Scientist: The target is an SgcJ/EcaC family oxidoreductase from Bradyrhizobium: MSVSIAQAGPKEDAARLVERWSKAFADADLDGIVSLYAPEATMIGTFGKVVMTKPEQIRKYFEATILNSRPNTVALQSAETLLIDERTVVLAGFDTISGVMKDGQPYSSVGRVTFVIAKQGSDWKIVHLHRSPLPKT

The starting binder is a nanobody: QVQLVESGGGLVQAGGSLRLSCAASRSIRSIGRMGWYRQAPGKQRELVADIFIDGFIDYADSVKGRFTIARDNAKNTAYLQMNSLKPEDTAVYYCNALLDGRDRDDLWGQGTQVTVSS

Here is the predicted structure of the unmutated complex.
Amino acid sequence: MSVSIAQAGPKEDAARLVERWSKAFADADLDGIVSLYAPEATMIGTFGKVVMTKPEQIRKYFEATILNSRPNTVALQSAETLLIDERTVVLAGFDTISGVMKDGQPYSSVGRVTFVIAKQGSDWKIVHLHRSPLPKT
Amino acid sequence: QVQLVESGGGLVQAGGSLRLSCAASRSIRSIGRMGWYRQAPGKQRELVADIFIDGFIDYADSVKGRFTIARDNAKNTAYLQMNSLKPEDTAVYYCNALLDGRDRDDLWGQGTQVTVSS
């Protein structure tokens, strides 16, 4: 899905939020990442055993994932968007998160990701993120 | 290659304390879980404690209240503080980590002996 100069709709606004998330992740901008989540957002990390329900849990999770590898990239290989209503979009797809760890070794993590993105006031926010690994082959 | 190196084992009197360390050579972000298993002679290997990157912690019932697990993301290291040690805690303690990426297989350390004398 391409973004145009013309008036954007909810699907395009949600896609832009995911692009902002990806850039903040790539730049290791912890405050920038966390700012994109709604205060009551929930999240399940790729190998997590907890549904994170508090901003400080989400912050600690990303602190652990972004401060030990640089540079980071997020490549969204495919994604589908579903418009629930004018204020709510689901984006689901596959991504590759890549980077270089502190010891110089590259890493790559392919996952299945679902964002639930909602308009809260004038701003779009992530209200839920679930990422899981691909099945083993 | 991810390497797990355990340290901190040894001989201690009952009621004493030991602190085990397990250092991983890769970023903790790449390791979803770090933890400890133990195996006493003639017994099956059992979970002692684990800690996940999202903050989930689990302890075996036999060590709850006596052992504490923690991880230091900056050092890619997990620690097991073992207090109020009992002779039945005598075992080889193995560090375990869940690898992110290629195979997502568990990685095991070589083990460190803990001996608690009465």
């Amino acid at each position: 899905m391409s973004v145009s100069i013309a008036q954007a709709g909810p699907k395009e606004d949600a896609a832009r939020l995911v692009e902002r998330w990806s850039k903040a992740f790539a730049d290791a901008d912890l405050d920038g990442i966390v700012s994109l989540y709604a205060p009551e957002a929930t999240m399940i990390g790729t190998f997590g055993k907890v549904v994170m329900t508090k901003p400080e849990q989400i912050r600690k999770y990303f602190e652990a994932t972004i401060l030990n590898s640089r540079p980071n990239t997020v490549a969204l290989q495919s994604a589908e968007t579903l418009l629930i209503d004018e204020r709510t979009v689901v984006l689901a797809g596959f991504d590759t998160i890549s980077g270089v760890m502190k010891d110089g070794q590259p890493y790559s993590s392919v996952g299945r990701v679902t964002f639930v993105i909602a308009k809260q006031g004038s701003d779009w926010k992530i209200v839920h993120l679930h990422r899981s690994p691909l099945p083993k082959t | 290659q991810v390497q797990l190196v355990e340290s901190g084992g040894g001989l201690v009197q009952a009621g004493g304390s030991l602190r085990l360390s397990c250092a991983a050579s890769r970023s903790i972000r790449s390791i979803g879980r770090m933890g400890w298993y133990r195996q006493a002679p003639g017994k099956q290997r059992e979970l002692v404690a684990d800690i996940f990157i999202d903050g989930f912690i689990d302890y075996a019932d036999s060590v709850k209240g006596r052992f504490t697990i923690a991880r230091d993301n900056a050092k890619n290291t997990a620690y097991l503080q073992m207090n109020s040690l009992k002779p039945e805690d005598t075992a080889v303690y193995y560090c375990n980590a869940l690898l992110d990426g290629r195979d997502r297989d568990d990685l095991w350390g070589q083990g460190t002996q803990v001996t608690v004398s009465s």

Where do they meet?

Colleague: Mostly at target loops. The binder's CDR2 lies along Gly48 to Val50, CDR1 reaches Thr65 and Tyr107, and CDR3 gathers around Phe47 and extends to Pro133 and Lys136. Numbering is sequential along each chain, not an antibody scheme. All structures and binding outcomes here are computed predictions, not measurements.

Scientist: Take leucine in place of the binder's Phe52 and tyrosine in place of Asp54. Phe52 rests on target Lys49, while Asp54 hydrogen-bonds to the backbone of Lys49 and Val50. Is this mutant a predicted downgrade?

Colleague: Yes, a downgrade, with no reliable placement on the target. Tyrosine may fit poorly where a compact carboxylate meets the backbone, but either mutation could be responsible.

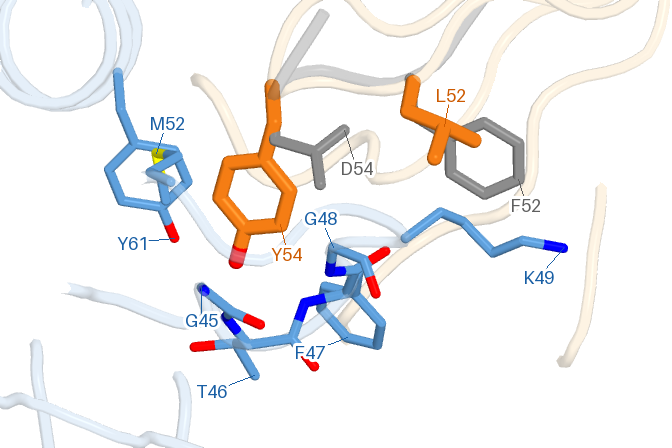
Leu52 and Tyr54 overlaid on the earlier pose near target Lys49 and Tyr61, with old side chains gray, new ones orange and target residues blue. These views use one predicted model apiece and draw its polar contacts as dashes; the text counts only contacts that most of the models share.

Scientist: Binder Ile28 grazes target Asn68. Does valine in its place improve predicted binding?

Colleague: Yes, it improves, and this becomes the parent, the design carried forward. Valine brushes target Asn68 and Met101, and binder Arg29 gains a hydrogen bond to target Tyr107. The smaller side chain may let CDR1 settle differently.

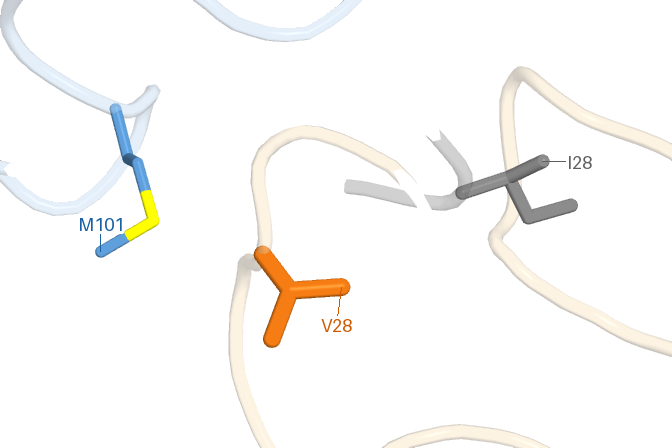
Valine in place of Ile28 beside target Met101, with the old binder overlaid.

Scientist: Now tryptophan replaces Ser27, glycine Arg29, asparagine Phe52 and glutamate Gly101. On the target, Ser27 touches Lys102 and Asp103, Arg29 bonds to Thr65 and Tyr107, Phe52 meets Lys49, and Gly101 skims Ser108 and Ser109. True or false: predicted affinity rises.

Colleague: False; it falls sharply, and no dependable pose emerges. Glycine cannot supply arginine's side-chain contacts, which is one possible cause among several.

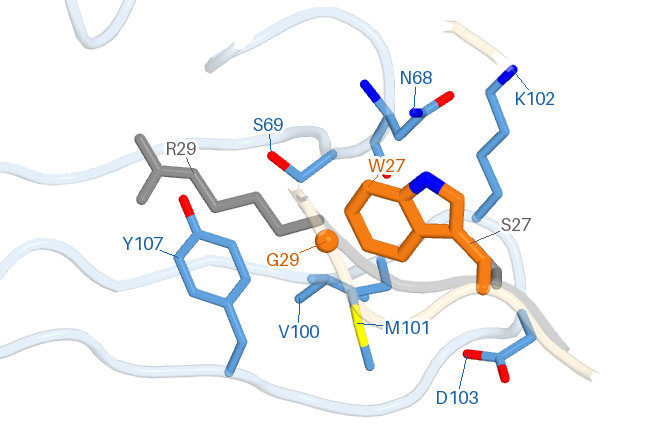
Gly29 and Trp27 overlaid on the parent's pose near target Lys102 and Tyr107.

Scientist: Consider phenylalanine in place of that same Arg29, with proline in place of Arg102, whose backbone bonds to target Ser108. Is the target expected to be held less tightly?

Colleague: No, about equally tightly, so the parent stays. Phe29 lies against target Met101 and Tyr107, Pro102 only grazes Ser108, and binder Asn76 gains a hydrogen bond to target Asn68. These gains may offset the lost bonds.

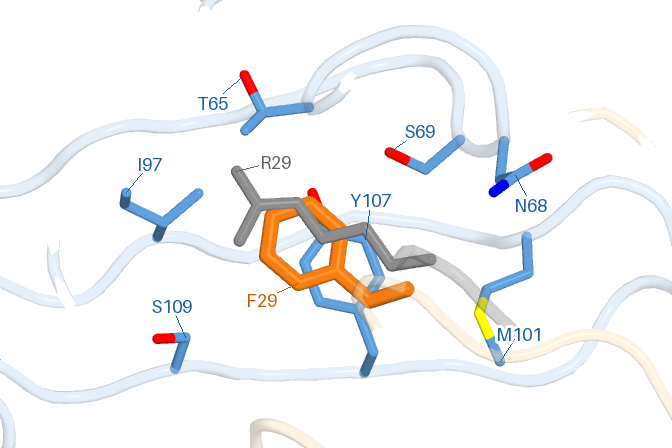
Phenylalanine in place of Arg29 near target Met101 and Tyr107.

Scientist: Binder Ser30 lightly touches target Ala64 and Thr65. Is phenylalanine there a predicted downgrade?

Colleague: No, essentially a lateral move, and it is not kept. The ring meets target Phe47, but binder Leu98 loses that contact and Arg29 loses its bonds to target Thr65 and Tyr107. It looks like an even trade.

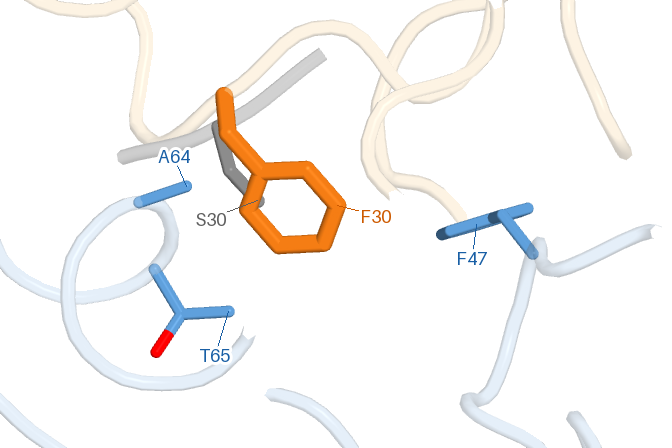
Phenylalanine in place of Ser30 near target Phe47, Ala64 and Thr65.

Scientist: Next, arginine replaces Gly32, tyrosine Asp54, glutamine Leu98 and asparagine Asp100. Asp54 holds the target backbone, Gly32 grazes target Phe47, and the other two press against it, with Asp100 also bonding to Ser109. Does modelled binding improve?

Colleague: No, it declines steeply, leaving the pose uncertain. The mutations probably disturb both the backbone grip and the packing around Phe47.

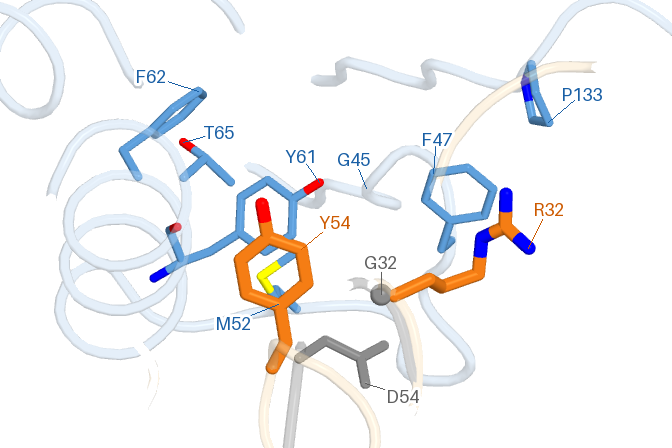
Tyr54 and Arg32 overlaid on the parent's pose near target Phe47 and Tyr61.

Scientist: Binder Val28 brushes target Asn68 and Met101, and Leu98 leans on Phe47. True or false: lysine in place of Val28 with glycine in place of Leu98 boosts predicted affinity.

Colleague: False; it drops greatly, without a convincing pose. Removing leucine's hydrophobic contact is a plausible cause, though lysine may contribute.

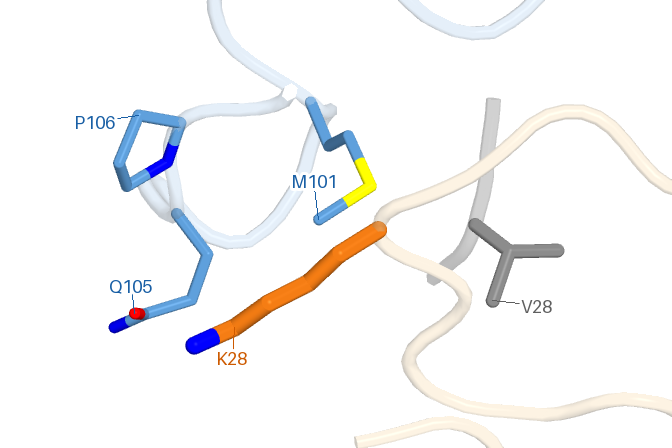
Lys28 overlaid on the parent's pose near target Met101 and Gln105.

Scientist: Binder Asp105 forms a salt bridge with target Lys136. With leucine in its place, is binding predicted to be less tight?

Colleague: Yes, less tight. Leucine finds no lasting target contact, and a greasy side chain probably suits this spot near a lysine poorly.

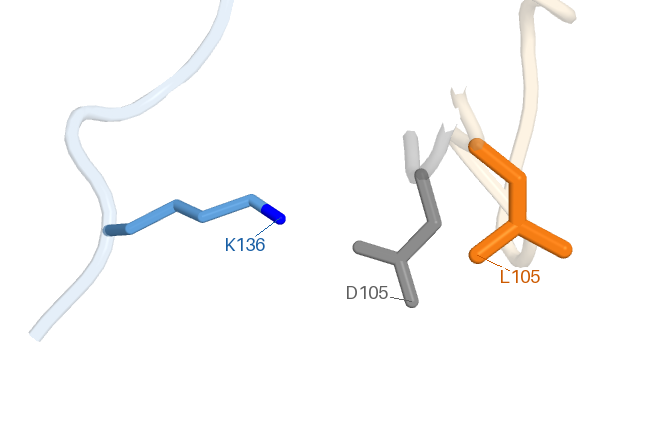
Leucine in place of Asp105 near target Lys136.

Scientist: Suppose phenylalanine replaces both Arg26 and Ser27, valine Phe52 and lysine Phe56. Arg26 forms a salt bridge with target Asp103, Ser27 bonds to the Lys102 backbone, and both old rings cover target Lys49. Is that a computed downgrade?

Colleague: Yes, a large one, with no trustworthy pose. Losing the CDR1 polar contacts may hurt, as may putting a positive charge beside Lys49.

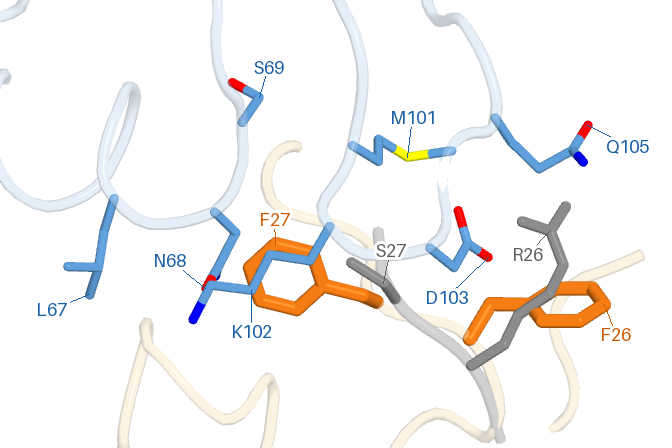
Phe26 and Phe27 overlaid on the parent's pose near target Lys102 and Asp103.

Scientist: Now threonine replaces Val28, phenylalanine Arg29, alanine Arg102 and leucine Arg104. The first three touch target Met101, Tyr107 and Ser108 respectively, while Arg104 lies against Phe47 and Pro133 and bonds to the Leu134 backbone. Does predicted binding improve?

Colleague: No, it declines severely, and the placement is unresolved. Phe29 was tolerated earlier alongside Pro102, so suspicion falls on the other mutations or the combination.

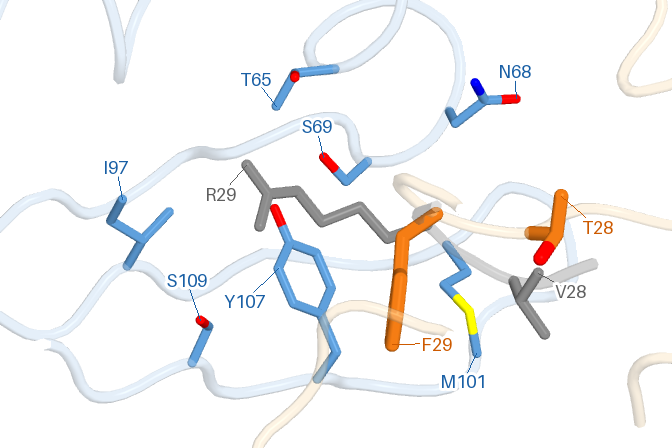
Phe29 and Thr28 with target Asn68, Met101 and Tyr107.

Scientist: Take phenylalanine in place of Ser30, proline in place of Arg102, and tyrosine in place of both Phe56 and Arg104. On the target, Ser30 skims Ala64 and Thr65, Arg102 bonds to Ser108, Phe56 covers Lys49 and Val50, and Arg104 spans Phe47 and Pro133. True or false: predicted affinity goes up.

Colleague: True, it rises, and all four pass into the new parent. Phe30 sits against target Phe47 and Thr65, both tyrosines preserve the earlier packing, and Pro102 grazes Ser108. More aromatic surface around Phe47 may outweigh the lost bonds to Ser108 and Leu134, but no single mutation earns the credit.

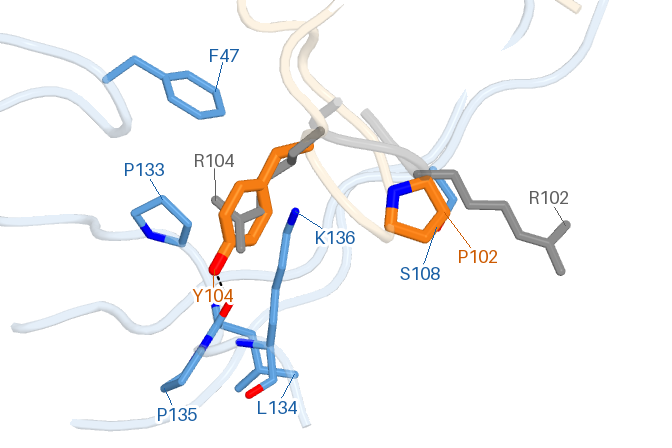
Tyr104 and Pro102 near target Phe47, Ser108 and Pro133.

Scientist: Binder Arg29 now bonds to the target's Thr65 backbone and touches Ser69 and Tyr107, while Phe52 still meets Lys49. With lysine in place of Arg29 and tyrosine in place of Phe52, is modelled binding less tight?

Colleague: No, about equally tight, and neither is kept. Lys29 retains the Thr65 bond and Tyr107 contact and bonds to Ser69, while Tyr52 rests on Lys49. Binder Arg26 and Ser27 regain polar contacts with target Asp103 and Lys102. Similar side chains apparently do similar work.

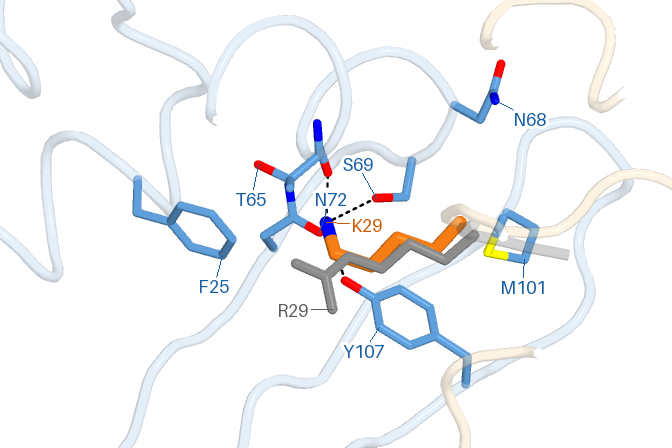
Lysine in place of Arg29 near target Thr65, Ser69 and Tyr107.

Scientist: The binder's own Asp103 bonds through its backbone to target Lys136, the salt-bridge partner of Asp105. Is asparagine in place of Asp103 with glutamate in place of Asp105 a predicted downgrade?

Colleague: No, an upgrade, and it becomes the parent. Both new residues merely brush Lys136, so the contacts do not explain the gain. The salt bridge itself seems dispensable here.

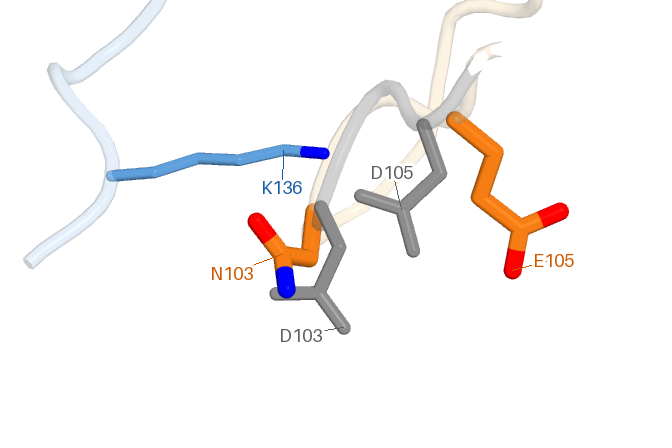
Asn103 and Glu105 near target Lys136.

Scientist: Binder Gly32 skims target Phe47 and Leu98 presses against it. Do valine in place of Gly32 and tyrosine in place of Leu98 improve computed binding?

Colleague: No, it declines greatly, and the binder shifts. Val32 reaches Phe47, but Tyr98 has no stable contact. Binder Phe30 leaves Phe47, Asp100 loses its bond to target Ser109, and Tyr104 leaves Pro133. The added bulk may crowd this cluster, and new contacts with target Met52 and Ala64 do not compensate.

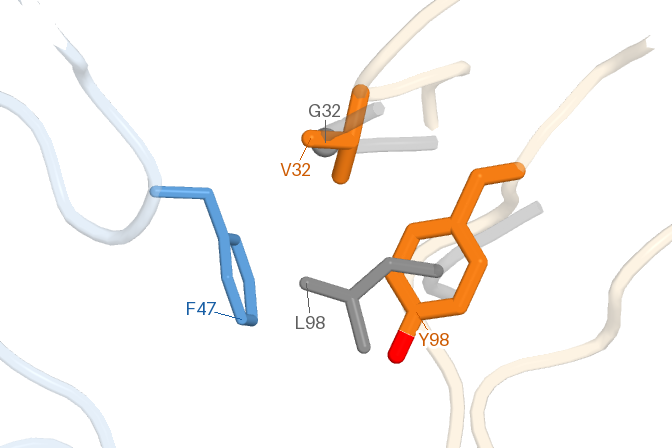
Val32 and Tyr98 with target Phe47.

Scientist: True or false: asparagine alone in place of Leu98, that neighbour of target Phe47, raises predicted affinity.

Colleague: False; it goes down. Asn98 makes no consistent contact and Tyr104 loses target Pro133, although binder Ala74 picks up target Leu67. A short polar amide probably cannot replace leucine against an aromatic ring.

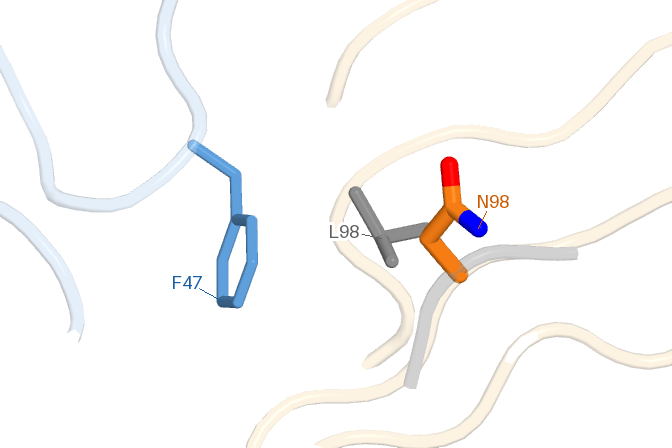
Asparagine in place of Leu98 near target Phe47.

Scientist: Which design is best overall?

Colleague: The one carrying Val28, Phe30, Tyr56, Pro102, Asn103, Tyr104 and Glu105: QVQLVESGGGLVQAGGSLRLSCAASRSVRFIGRMGWYRQAPGKQRELVADIFIDGYIDYADSVKGRFTIARDNAKNTAYLQMNSLKPEDTAVYYCNALLDGPNYEDLWGQGTQVTVSS

Its predicted binding is far better than the starting design's, though confidence in the interface is moderate.

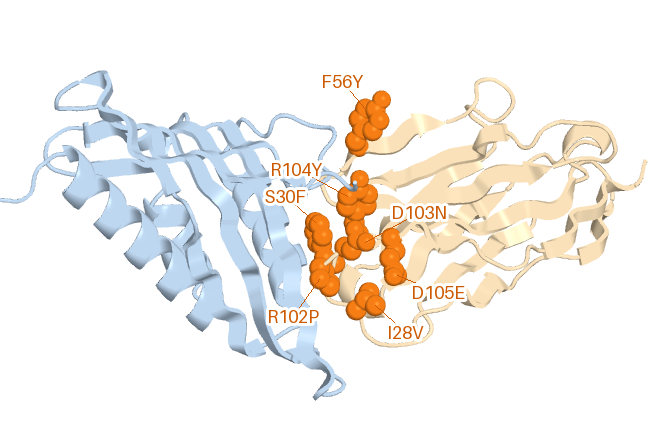
The final complex, with the target pale blue, the binder pale orange and mutated side chains as orange spheres.

Scientist: What does this target want from a binder?

Colleague: The predictions favor surrounding target Phe47 with leucine at binder position 98, aromatic rings at 30 and 104, and Asp100, which also bonds to Ser109. They favor keeping Asp54 against the backbone of target Lys49 and Val50, flanked by aromatics at 52 and 56. In CDR1, they favor valine at 28, accept arginine or lysine at 29, and retain Arg26 opposite target Asp103. Near target Lys136, they prefer the polar pair Asn103 and Glu105.

They argue against asparagine at 98 and leucine at 105. With less certainty, because those mutations came in groups, they also discourage other replacements of Leu98, added bulk at 27, 32 or 54, and losing the ring at 52.